The target is aspartate 1-decarboxylase from a bacterium, the enzyme that converts aspartate to beta-alanine on the route to pantothenate. The chain modelled here may be one domain of the full protein.

Target sequence: MLKRMCTAKIANAYITKAELHYEGSCGIDAGVLEASGILPYEMVLIANVTNGRRFETYTIPEPAGSGAFCLYGGAAHMGAPGDEIIIMAYGYLNEGEVAKFKAPKVVRLAAKNKLP

The site combines several kinds of surface. A helix contributes Ala30, Gly31, Leu33 and Glu34, and strands contribute Tyr41, Pro61 and Glu62. Loops supply Tyr22, the stretch Ile38 to Pro40, the stretch Pro63 to Ser66, and the lysines Lys112 and Lys114. The surface is therefore largely apolar, with an acidic point at Glu34 and a basic edge at the lysines.

The binder is an antibody Fv, a VH paired with a VL, and residues are numbered sequentially along each chain.

Starting binder, VH and VL: VH: EVQLQESGPSLVKPSQTLSLTCSVTGDTRRHPHWSWIRKFPGNKLEYMGYILEDGDTNYHPSLKSRISITRDTSKNQYYLQLNSVTTEDTATYYCASLDGEVWGAGTTVTVSS VL: DIVLTQSPATLSVTPGDSVSLSCRASQSVSFLLHWYQQKSHESPRLLIKYANIRVSGIPSRFSGSGSGTDFTLSINSVETEDFGMYFCQQLRRPQPTFGGGTKLEIK

Predicted starting complex, target first:
Amino acid sequence: MLKRMCTAKIANAYITKAELHYEGSCGIDAGVLEASGILPYEMVLIANVTNGRRFETYTIPEPAGSGAFCLYGGAAHMGAPGDEIIIMAYGYLNEGEVAKFKAPKVVRLAAKNKLP
Amino acid sequence: EVQLQESGPSLVKPSQTLSLTCSVTGDTRRHPHWSWIRKFPGNKLEYMGYILEDGDTNYHPSLKSRISITRDTSKNQYYLQLNSVTTEDTATYYCASLDGEVWGAGTTVTVSS
Amino acid sequence: DIVLTQSPATLSVTPGDSVSLSCRASQSVSFLLHWYQQKSHESPRLLIKYANIRVSGIPSRFSGSGSGTDFTLSINSVETEDFGMYFCQQLRRPQPTFGGGTKLEIK
Repeated sequence: MLKRMCTAKIANAYITKAELHYEGSCGIDAGVLEASGILPYEMVLIANVTNGRRFETYTIPEPAGSGAFCLYGGAAHMGAPGDEIIIMAYGYLNEGEVAKFKAPKVVRLAAKNKLP
Repeated sequence: EVQLQESGPSLVKPSQTLSLTCSVTGDTRRHPHWSWIRKFPGNKLEYMGYILEDGDTNYHPSLKSRISITRDTSKNQYYLQLNSVTTEDTATYYCASLDGEVWGAGTTVTVSS
Repeated sequence: DIVLTQSPATLSVTPGDSVSLSCRASQSVSFLLHWYQQKSHESPRLLIKYANIRVSGIPSRFSGSGSGTDFTLSINSVETEDFGMYFCQQLRRPQPTFGGGTKLEIK
């Protein structure tokens, strides 16, 4: 039996752009993706702390070091620049993997969405 | 579509300041962050630094004491200043989008007495 | 500093050959690697971003693979317009760096 486990979390992130008529879904600073272990095109759950909405979408990389957190396309309806969000990735773990699982990898951002 | 054009002097004397301008035209919504890169004789590329949409900059550590990247958003122009140049700064200078998708044509600068 | 070592320094081929260009990083850069082409008297052209994502408009004969420290740019059936310099670029903090390049030339 597989368990759906939260494997990674990006916390203290703020939306920098929302663009309705662009490709992609959630643009994330590629350095932050690398630090969290979340891959380009990986499906993530996004919780908007400011407005209470939750939605799933895939990631696309934004330039590393930019601090960019962008909602594109339909996801642009789910938040606005300045909103705080939490991004969560998950994986399906078998019993052996669950037994060894301790906690999700958490990346907590500093000001302007910078890595600490 | 975004287009970039570098401009500035082709010859600078040692110890002077190199000043270059990157003029940006077109739709910048997909490319709000800009960088300067140079190519030395012998095809060696060096990433000099970048400026973000919010004005924050990042510079190569070896250049940090003498480089400045600034902007004028009303003119859609980005500037490179490199102080105290030597002949080692002779290169072709490019502006480019931070993601590397859009590049200017480059401008060759010779540092010579 | 993250050093990128490209090999071979020069690769001589006949149009129609398939080739692989290597880029090795001194420490892991994960997927944070770009590939550029630069022909004589032209600006660099981004071919592959983030190790394996082909940029829109780049021919399908170009592909990228690898992660961590070992990366490959593959060109299936080289065409005459493909000759020139190829550079890898790592994007990991604190700052991007470029490899020394591979020259792809006609045999």

In the modelled starting complex, VH Asp54 and Asp56 in CDR-H2 form salt bridges with target Lys112. VH Leu52 and His33 pack against Ser66, and VH Leu98 in CDR-H3 packs against Pro63. On the other side, VL Phe31 in CDR-L1 packs against Leu33, Glu34 and Pro40, while VL Arg92 in CDR-L3 forms a salt bridge with Glu34. VL Tyr50 in CDR-L2 packs on Ala30 and Pro61, and its side chain hydrogen-bonds to the backbone of Glu62.

The structures are computed, and so is every verdict on binding, which rests on how a structure prediction model judged the interface; nothing here is measured, and whether any design really binds is unknown. Each design below is compared with the baseline, the best design up to that point.

### Design 1: VH Asp27 to Asn, VH Pro32 to Ile

The changes Asp27 to Asn and Pro32 to Ile, both in CDR-H1 of VH, are together predicted to preserve affinity for the target, and the baseline stays as it is. In the baseline, Asp27 only grazes target Tyr22 and Pro32 only grazes Lys17. Neither Asn27 nor Ile32 keeps a steady contact. The likely reason for the small effect is that there is little contact to lose at either position.

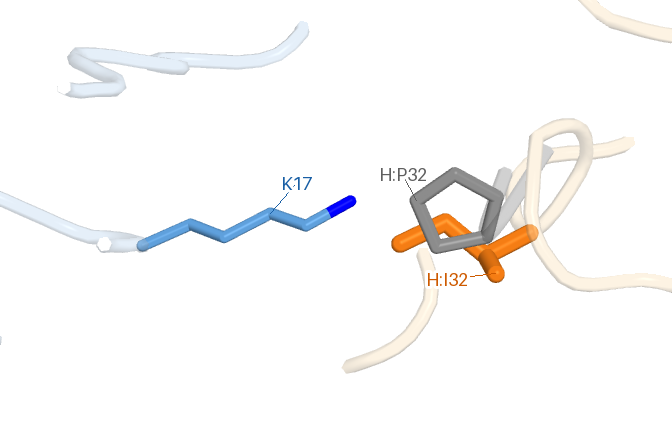
VH Pro32 to Ile near target Lys17, with the old side chain in gray, the new one in orange and the target residue in blue. Each close-up shows one of several predicted models, with close polar atoms joined by dashes; only those that persist from model to model count as bonds in the text.

### Design 2: VH Asp56 to Val, VL Phe31 to Ala

Introducing VH Asp56 to Val and VL Phe31 to Ala into the binder is predicted to lower its affinity for the target by a large margin, so neither change is kept. Asp56 packs on Lys112 and pairs with its charge, while Phe31 covers Leu33, Glu34 and Pro40. The model finds no dependable placement for the changed binder, so its new contacts cannot be read. Valine has no charge to offer a lysine and alanine has far less apolar surface than phenylalanine, so either loss could contribute; the pair does not separate them.

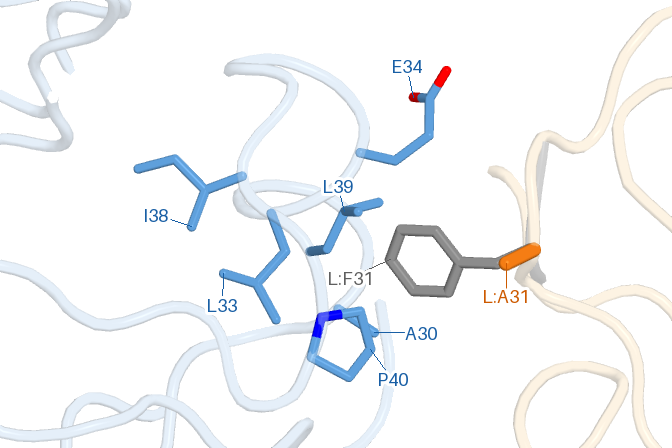
VL Phe31 to Ala, laid onto the earlier design's pose, beside target Ala30, Leu33, Glu34, Ile38, Leu39 and Pro40.

### Design 3: VH Leu52 to Phe, VL Leu32 to Phe

Set against the baseline, the pair VH Leu52 to Phe and VL Leu32 to Phe is predicted to underperform it by a wide margin, and the baseline is retained. Leu52, in CDR-H2, packs on Ser66; Leu32, in CDR-L1, packs on Ala30 and Glu34. Both replacements stay apolar but are bulkier, and the binder no longer settles into a trustworthy pose. A plausible reading is that one or both sites lack room for an aromatic ring, though the design cannot say which.

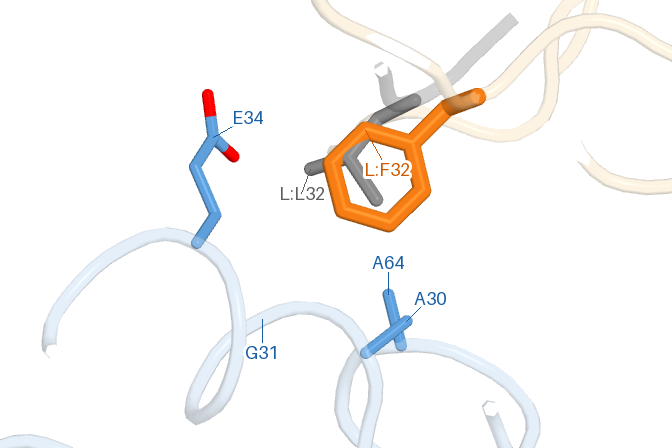
VL Leu32 to Phe beside target Ala30, Gly31, Glu34 and Ala64.

### Design 4: VH Tyr50 to Leu, VL Ile53 to Met

The changes VH Tyr50 to Leu and VL Ile53 to Met, compared with the baseline, are predicted to enhance affinity for the target. Both are carried forward. Tyr50, in CDR-H2, merely brushes Ala64 and Gly65, and Leu50 has no steady contact there. In CDR-L2, Ile53 packs on Tyr41 alone, whereas Met53 packs on Pro40, Tyr41 and Pro61. The longer apolar side chain of methionine probably suits this apolar patch. The prediction improves even though VH Arg29 loses its backbone hydrogen bond to Lys17 and VH Arg30 its packing on Tyr22.

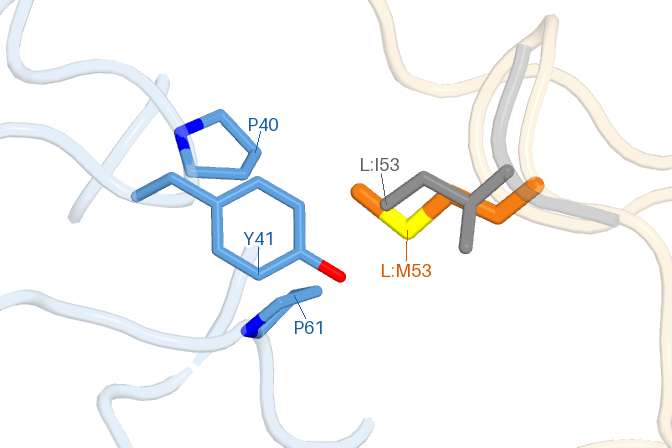
VL Ile53 to Met beside target Pro40, Tyr41 and Pro61.

### Design 5: VH Leu52 to Thr, VL Phe31 to Ile

Introducing VH Leu52 to Thr and VL Phe31 to Ile into the new baseline is predicted to lower its affinity for the target greatly, and both changes are dropped. Leu52 still packs on Ser66 in the baseline, and Phe31 on Leu33, Glu34 and Pro40. With threonine and isoleucine in their places, no reliable pose emerges. Threonine is smaller and more polar than leucine, and isoleucine is apolar but not aromatic, so either substitution may weaken its contact. Their shares remain unknown.

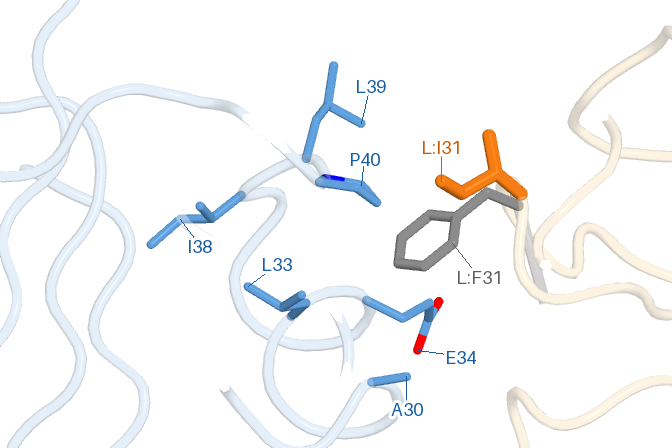
VL Phe31 to Ile, laid onto the earlier design's pose, beside target Ala30, Leu33, Glu34, Ile38, Leu39 and Pro40.

### Design 6: VH Arg29 to Ser, VL Pro94 to Asn

Set against the baseline, the pair VH Arg29 to Ser and VL Pro94 to Asn is predicted to outperform it, and both changes are carried forward. Arg29, in CDR-H1, lies close to Lys17 with only marginal contact, and Ser29 makes none that is steady. Pro94, in CDR-L3, has no steady contact, while Asn94 lightly touches Ala64 and Gly65. Elsewhere, VH Asp99 now packs on Pro63 and VL Arg93 gives up its packing on Leu115. Removing a positive charge near a lysine may help, but these modest shifts do not fully explain the gain.

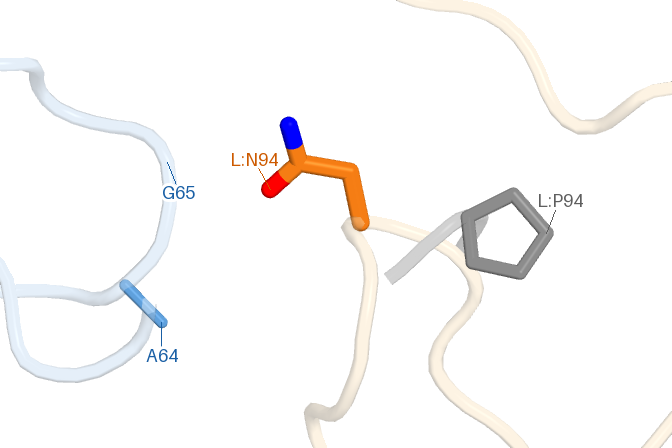
VL Pro94 to Asn beside target Ala64 and Gly65.

### Design 7: VH Asp54 to Gln, VL Tyr50 to Trp

The changes VH Asp54 to Gln and VL Tyr50 to Trp, compared with the baseline, are predicted to reduce affinity for the target, and the baseline stands. Asp54 has a salt bridge with Lys112; Gln54 has no steady contact. Trp50 keeps the packing on Ala30 and Pro61 but loses the side-chain hydrogen bond to the backbone of Glu62. VL Phe31 gains packing on Ala30 and Pro61, yet VH Leu98 loses Ser66, VH Asp99 loses Pro63 and VL Leu32 loses Ala30. The neutral glutamine cannot replace the charge pairing, which probably accounts for part of the decline.

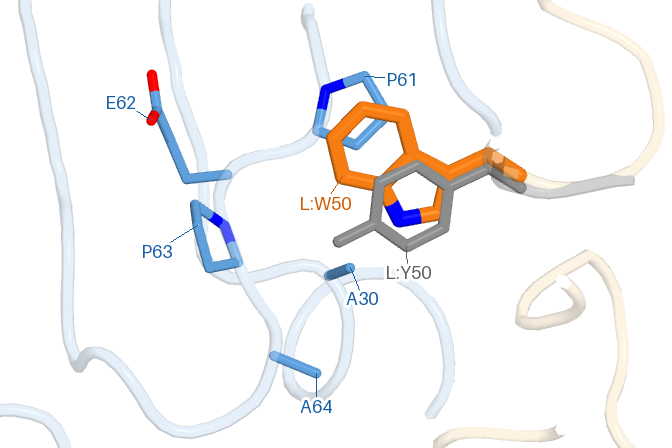
VL Tyr50 to Trp beside target Ala30, Pro61, Glu62, Pro63 and Ala64.

### Design 8: VH Leu50 to Tyr, VL Arg92 to Lys

Introducing VH Leu50 to Tyr and VL Arg92 to Lys into the binder is predicted to keep its affinity for the target about level, and the baseline is unchanged. The first change restores the starting residue at position 50, where tyrosine only skims Gly65. In CDR-L3, Lys92 retains both the packing and the salt bridge that Arg92 makes with Glu34. Lysine carries the same positive charge as arginine, which likely explains why the exchange is tolerated.

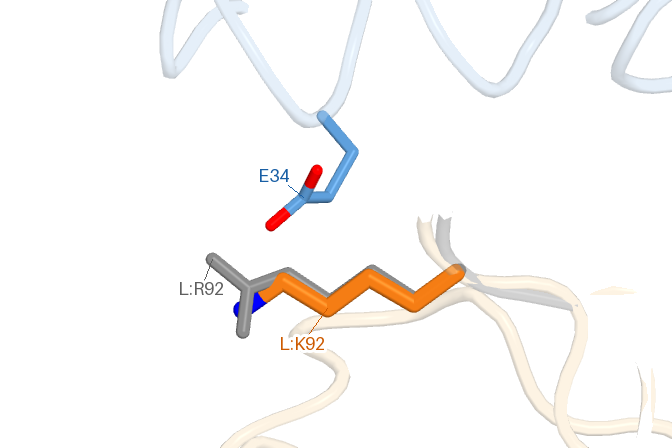
VL Arg92 to Lys beside target Glu34.

### Design 9: VL Phe31 to Ser, VL Arg92 to Tyr

Set against the baseline, the pair Phe31 to Ser and Arg92 to Tyr, both in VL, is predicted to fall far short of it, and neither is adopted. Phe31 packs on Leu33, Glu34 and Pro40, but Ser31 holds no steady contact with the target. Tyr92 still packs on Glu34 but without the salt bridge. Serine is small and polar and tyrosine is uncharged, so the design probably gives up both apolar cover and charge pairing on the same side of the site.

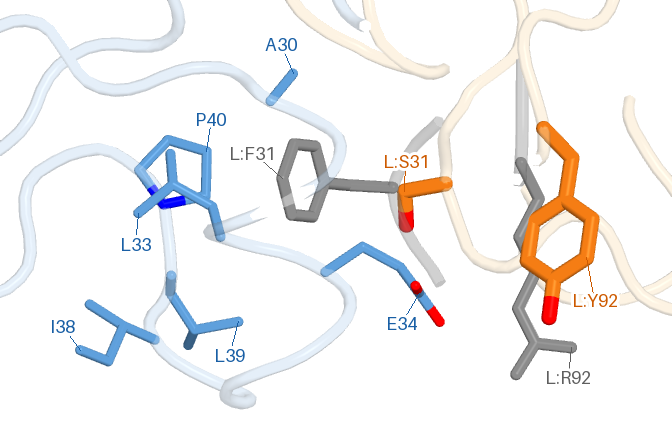
VL Phe31 to Ser and VL Arg92 to Tyr beside target Ala30, Leu33, Glu34, Ile38, Leu39 and Pro40.

### Design 10: VH Asp56 to Pro, VL Asn94 to Ala

The changes VH Asp56 to Pro and VL Asn94 to Ala, compared with the baseline, are predicted to reduce affinity for the target severely, and the baseline remains. Asp56 both packs on Lys112 and forms a salt bridge with it, while Asn94 has only a slight contact with Ala64 and Gly65. The model does not place the altered binder with confidence. Proline brings no charge to meet the lysine, so the change at position 56 is the likelier source of the loss, although the two are not tested apart.

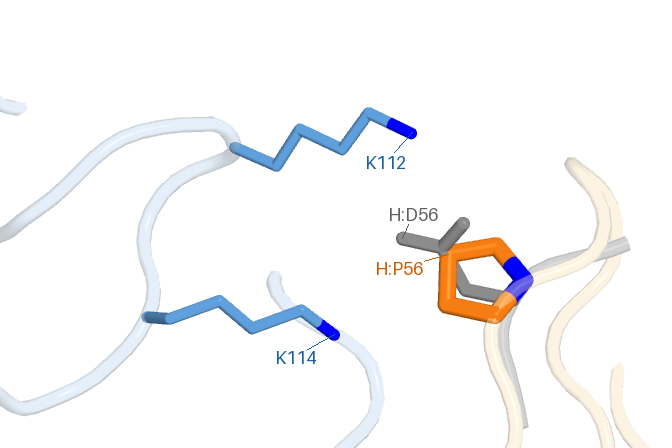
VH Asp56 to Pro, laid onto the earlier design's pose, beside target Lys112 and Lys114.

### Design 11: VH Arg30 to Leu, VH Leu98 to Asn

Introducing Arg30 to Leu and Leu98 to Asn into VH is predicted to lower its affinity for the target sharply, so both are set aside. In the baseline, Arg30 in CDR-H1 hydrogen-bonds to Tyr22, and Leu98 in CDR-H3 packs on Pro63 and Ser66. Leu30 keeps only a faint contact with Tyr22, and Asn98 only a faint one with Pro63. Asparagine is polar where leucine offers apolar surface to a proline, a probable contributor alongside the lost hydrogen bond.

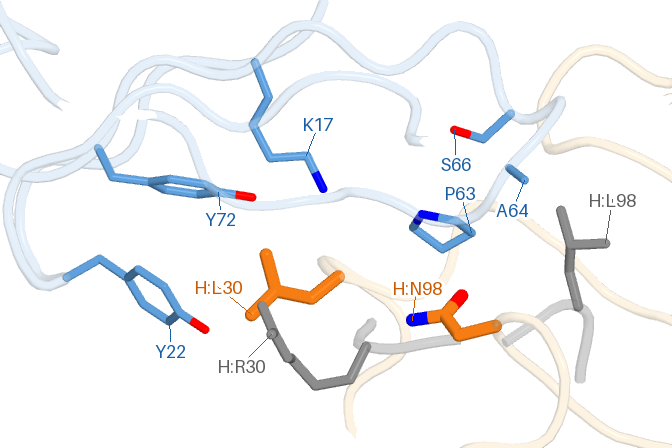
VH Arg30 to Leu and VH Leu98 to Asn beside target Lys17, Tyr22, Pro63, Ala64, Ser66 and Tyr72.

### Design 12: VH Asp99 to Ile, VL Tyr50 to Trp

Set against the baseline, the pair VH Asp99 to Ile and VL Tyr50 to Trp is predicted to underperform it by a large margin, and the baseline holds. Asp99 packs on Pro63 from CDR-H3, and Tyr50 combines packing on Ala30 and Pro61 with its hydrogen bond to the Glu62 backbone. Here the model offers no pose worth interpreting. Tryptophan cannot supply the tyrosine hydroxyl, which may matter, but the contacts do not show how much Ile99 adds to the loss.

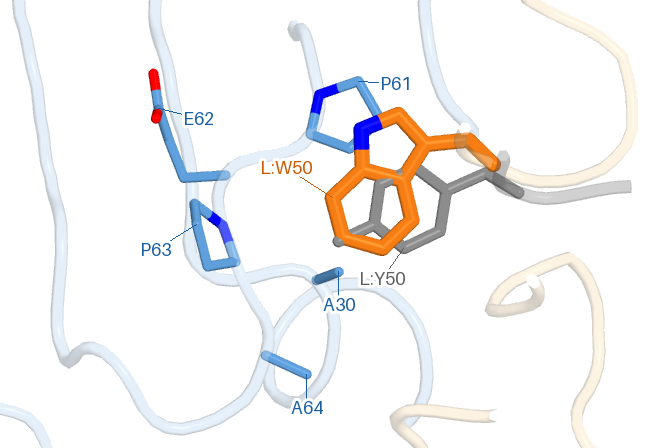
VL Tyr50 to Trp beside target Ala30, Pro61, Glu62, Pro63 and Ala64.

### Design 13: VH Leu98 to Phe, VL Met53 to Trp

The changes VH Leu98 to Phe and VL Met53 to Trp, compared with the baseline, are predicted to reduce affinity for the target by a wide margin, and neither is kept. The binder also adopts a different pose. Phe98 packs on Glu62 and Pro63 and no longer on Ser66, while Trp53 packs on Tyr41 alone, without Pro40 and Pro61. Both new side chains are larger, and their bulk may be what the original arrangement cannot absorb.

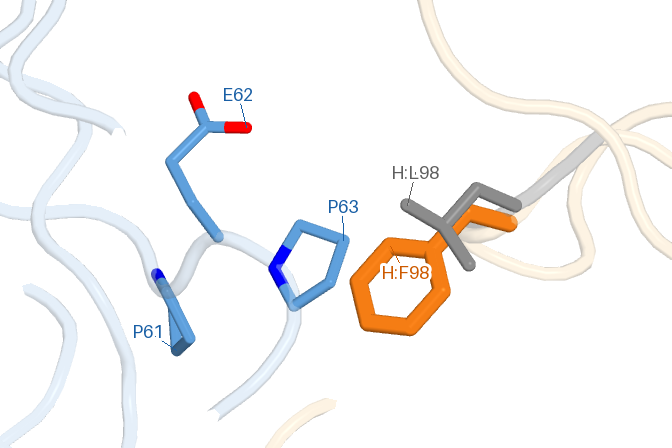
VH Leu98 to Phe beside target Pro61, Glu62 and Pro63, with the old binder laid onto the new pose.

### Design 14: VH Asp56 to Trp, VL Phe31 to Asn

Introducing VH Asp56 to Trp and VL Phe31 to Asn into the binder is predicted to lower its affinity for the target heavily, and the baseline is kept. The changes remove the residue that packs on and pairs with Lys112 and the one that covers Leu33, Glu34 and Pro40. Again no secure placement results. Tryptophan is large but uncharged, and asparagine is polar and not aromatic, so neither is likely to replace what it displaces.

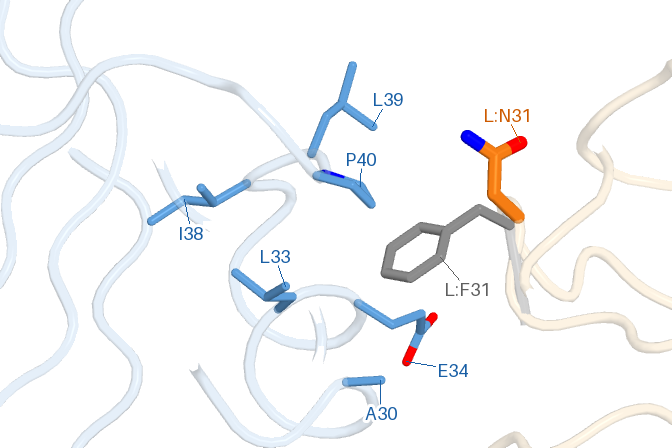
VL Phe31 to Asn, laid onto the earlier design's pose, beside target Ala30, Leu33, Glu34, Ile38, Leu39 and Pro40.

### Design 15: VH Asp54 to Asn, VL Leu91 to Tyr

Set against the baseline, the pair VH Asp54 to Asn and VL Leu91 to Tyr is predicted to do far worse, and the baseline stays in place. Asn54 touches Lys112 only weakly where Asp54 has a salt bridge. In CDR-L3, Tyr91 packs on Ala64, which Leu91 scarcely reaches. This new contact comes with losses in CDR-H3: Leu98 no longer packs on Ser66, nor Asp99 on Pro63. Asparagine is close to aspartate in size but neutral, so the missing charge is a likely factor.

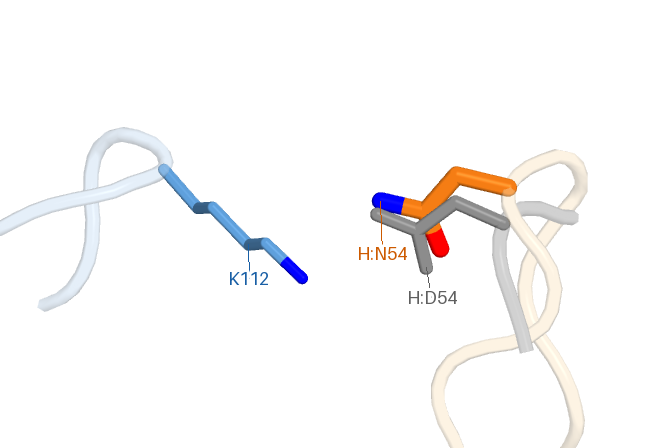
VH Asp54 to Asn beside target Lys112.

### The final design and what the site favors

The best design overall is the baseline set by Design 6. It carries VH Arg29 to Ser, VH Tyr50 to Leu, VL Ile53 to Met and VL Pro94 to Asn, and is predicted to bind better than the starting Fv.

Final binder, VH and VL: VH: EVQLQESGPSLVKPSQTLSLTCSVTGDTSRHPHWSWIRKFPGNKLEYMGLILEDGDTNYHPSLKSRISITRDTSKNQYYLQLNSVTTEDTATYYCASLDGEVWGAGTTVTVSS VL: DIVLTQSPATLSVTPGDSVSLSCRASQSVSFLLHWYQQKSHESPRLLIKYANMRVSGIPSRFSGSGSGTDFTLSINSVETEDFGMYFCQQLRRNQPTFGGGTKLEIK

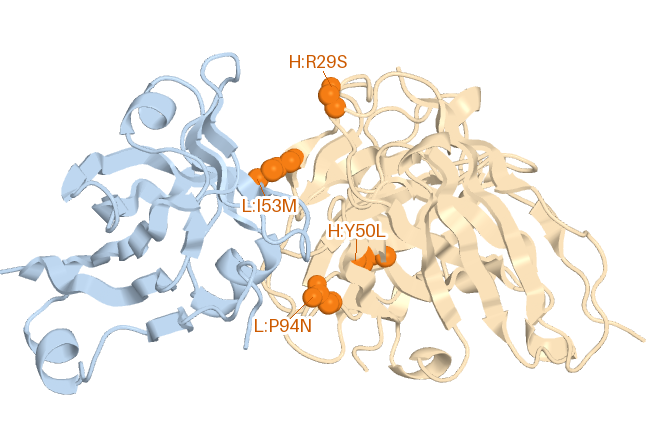
The whole final complex, with the target in pale blue, the binder in pale orange and the side chains that differ from the start shown as orange spheres.

Every design changes two residues at once, so these lessons are tendencies in the predictions, not isolated effects. At the basic edge, the predictions favor aspartate at VH 54 and 56, facing Lys112. Every uncharged replacement there accompanies a loss.

On the helix side, they favor phenylalanine at VL 31, since alanine, isoleucine, serine and asparagine all appear in much weaker designs. A positive charge at VL 92 suits Glu34: lysine is tolerated, whereas tyrosine appears in a design that fares far worse.

Around the prolines, the predictions favor medium-sized apolar side chains: leucine at VH 98 and methionine at VL 53. Leucine is also the better-supported choice at VH 52 and VL 32. Tyrosine at VL 50 offers both packing and a hydrogen bond, and both designs with tryptophan there lose ground. VH 50 seems permissive, as leucine and tyrosine both occur in designs of similar predicted strength.

What to avoid, on this evidence, is neutralizing the aspartates that face Lys112, trimming the aromatic cover at VL 31, and forcing larger rings into the leucine and methionine positions.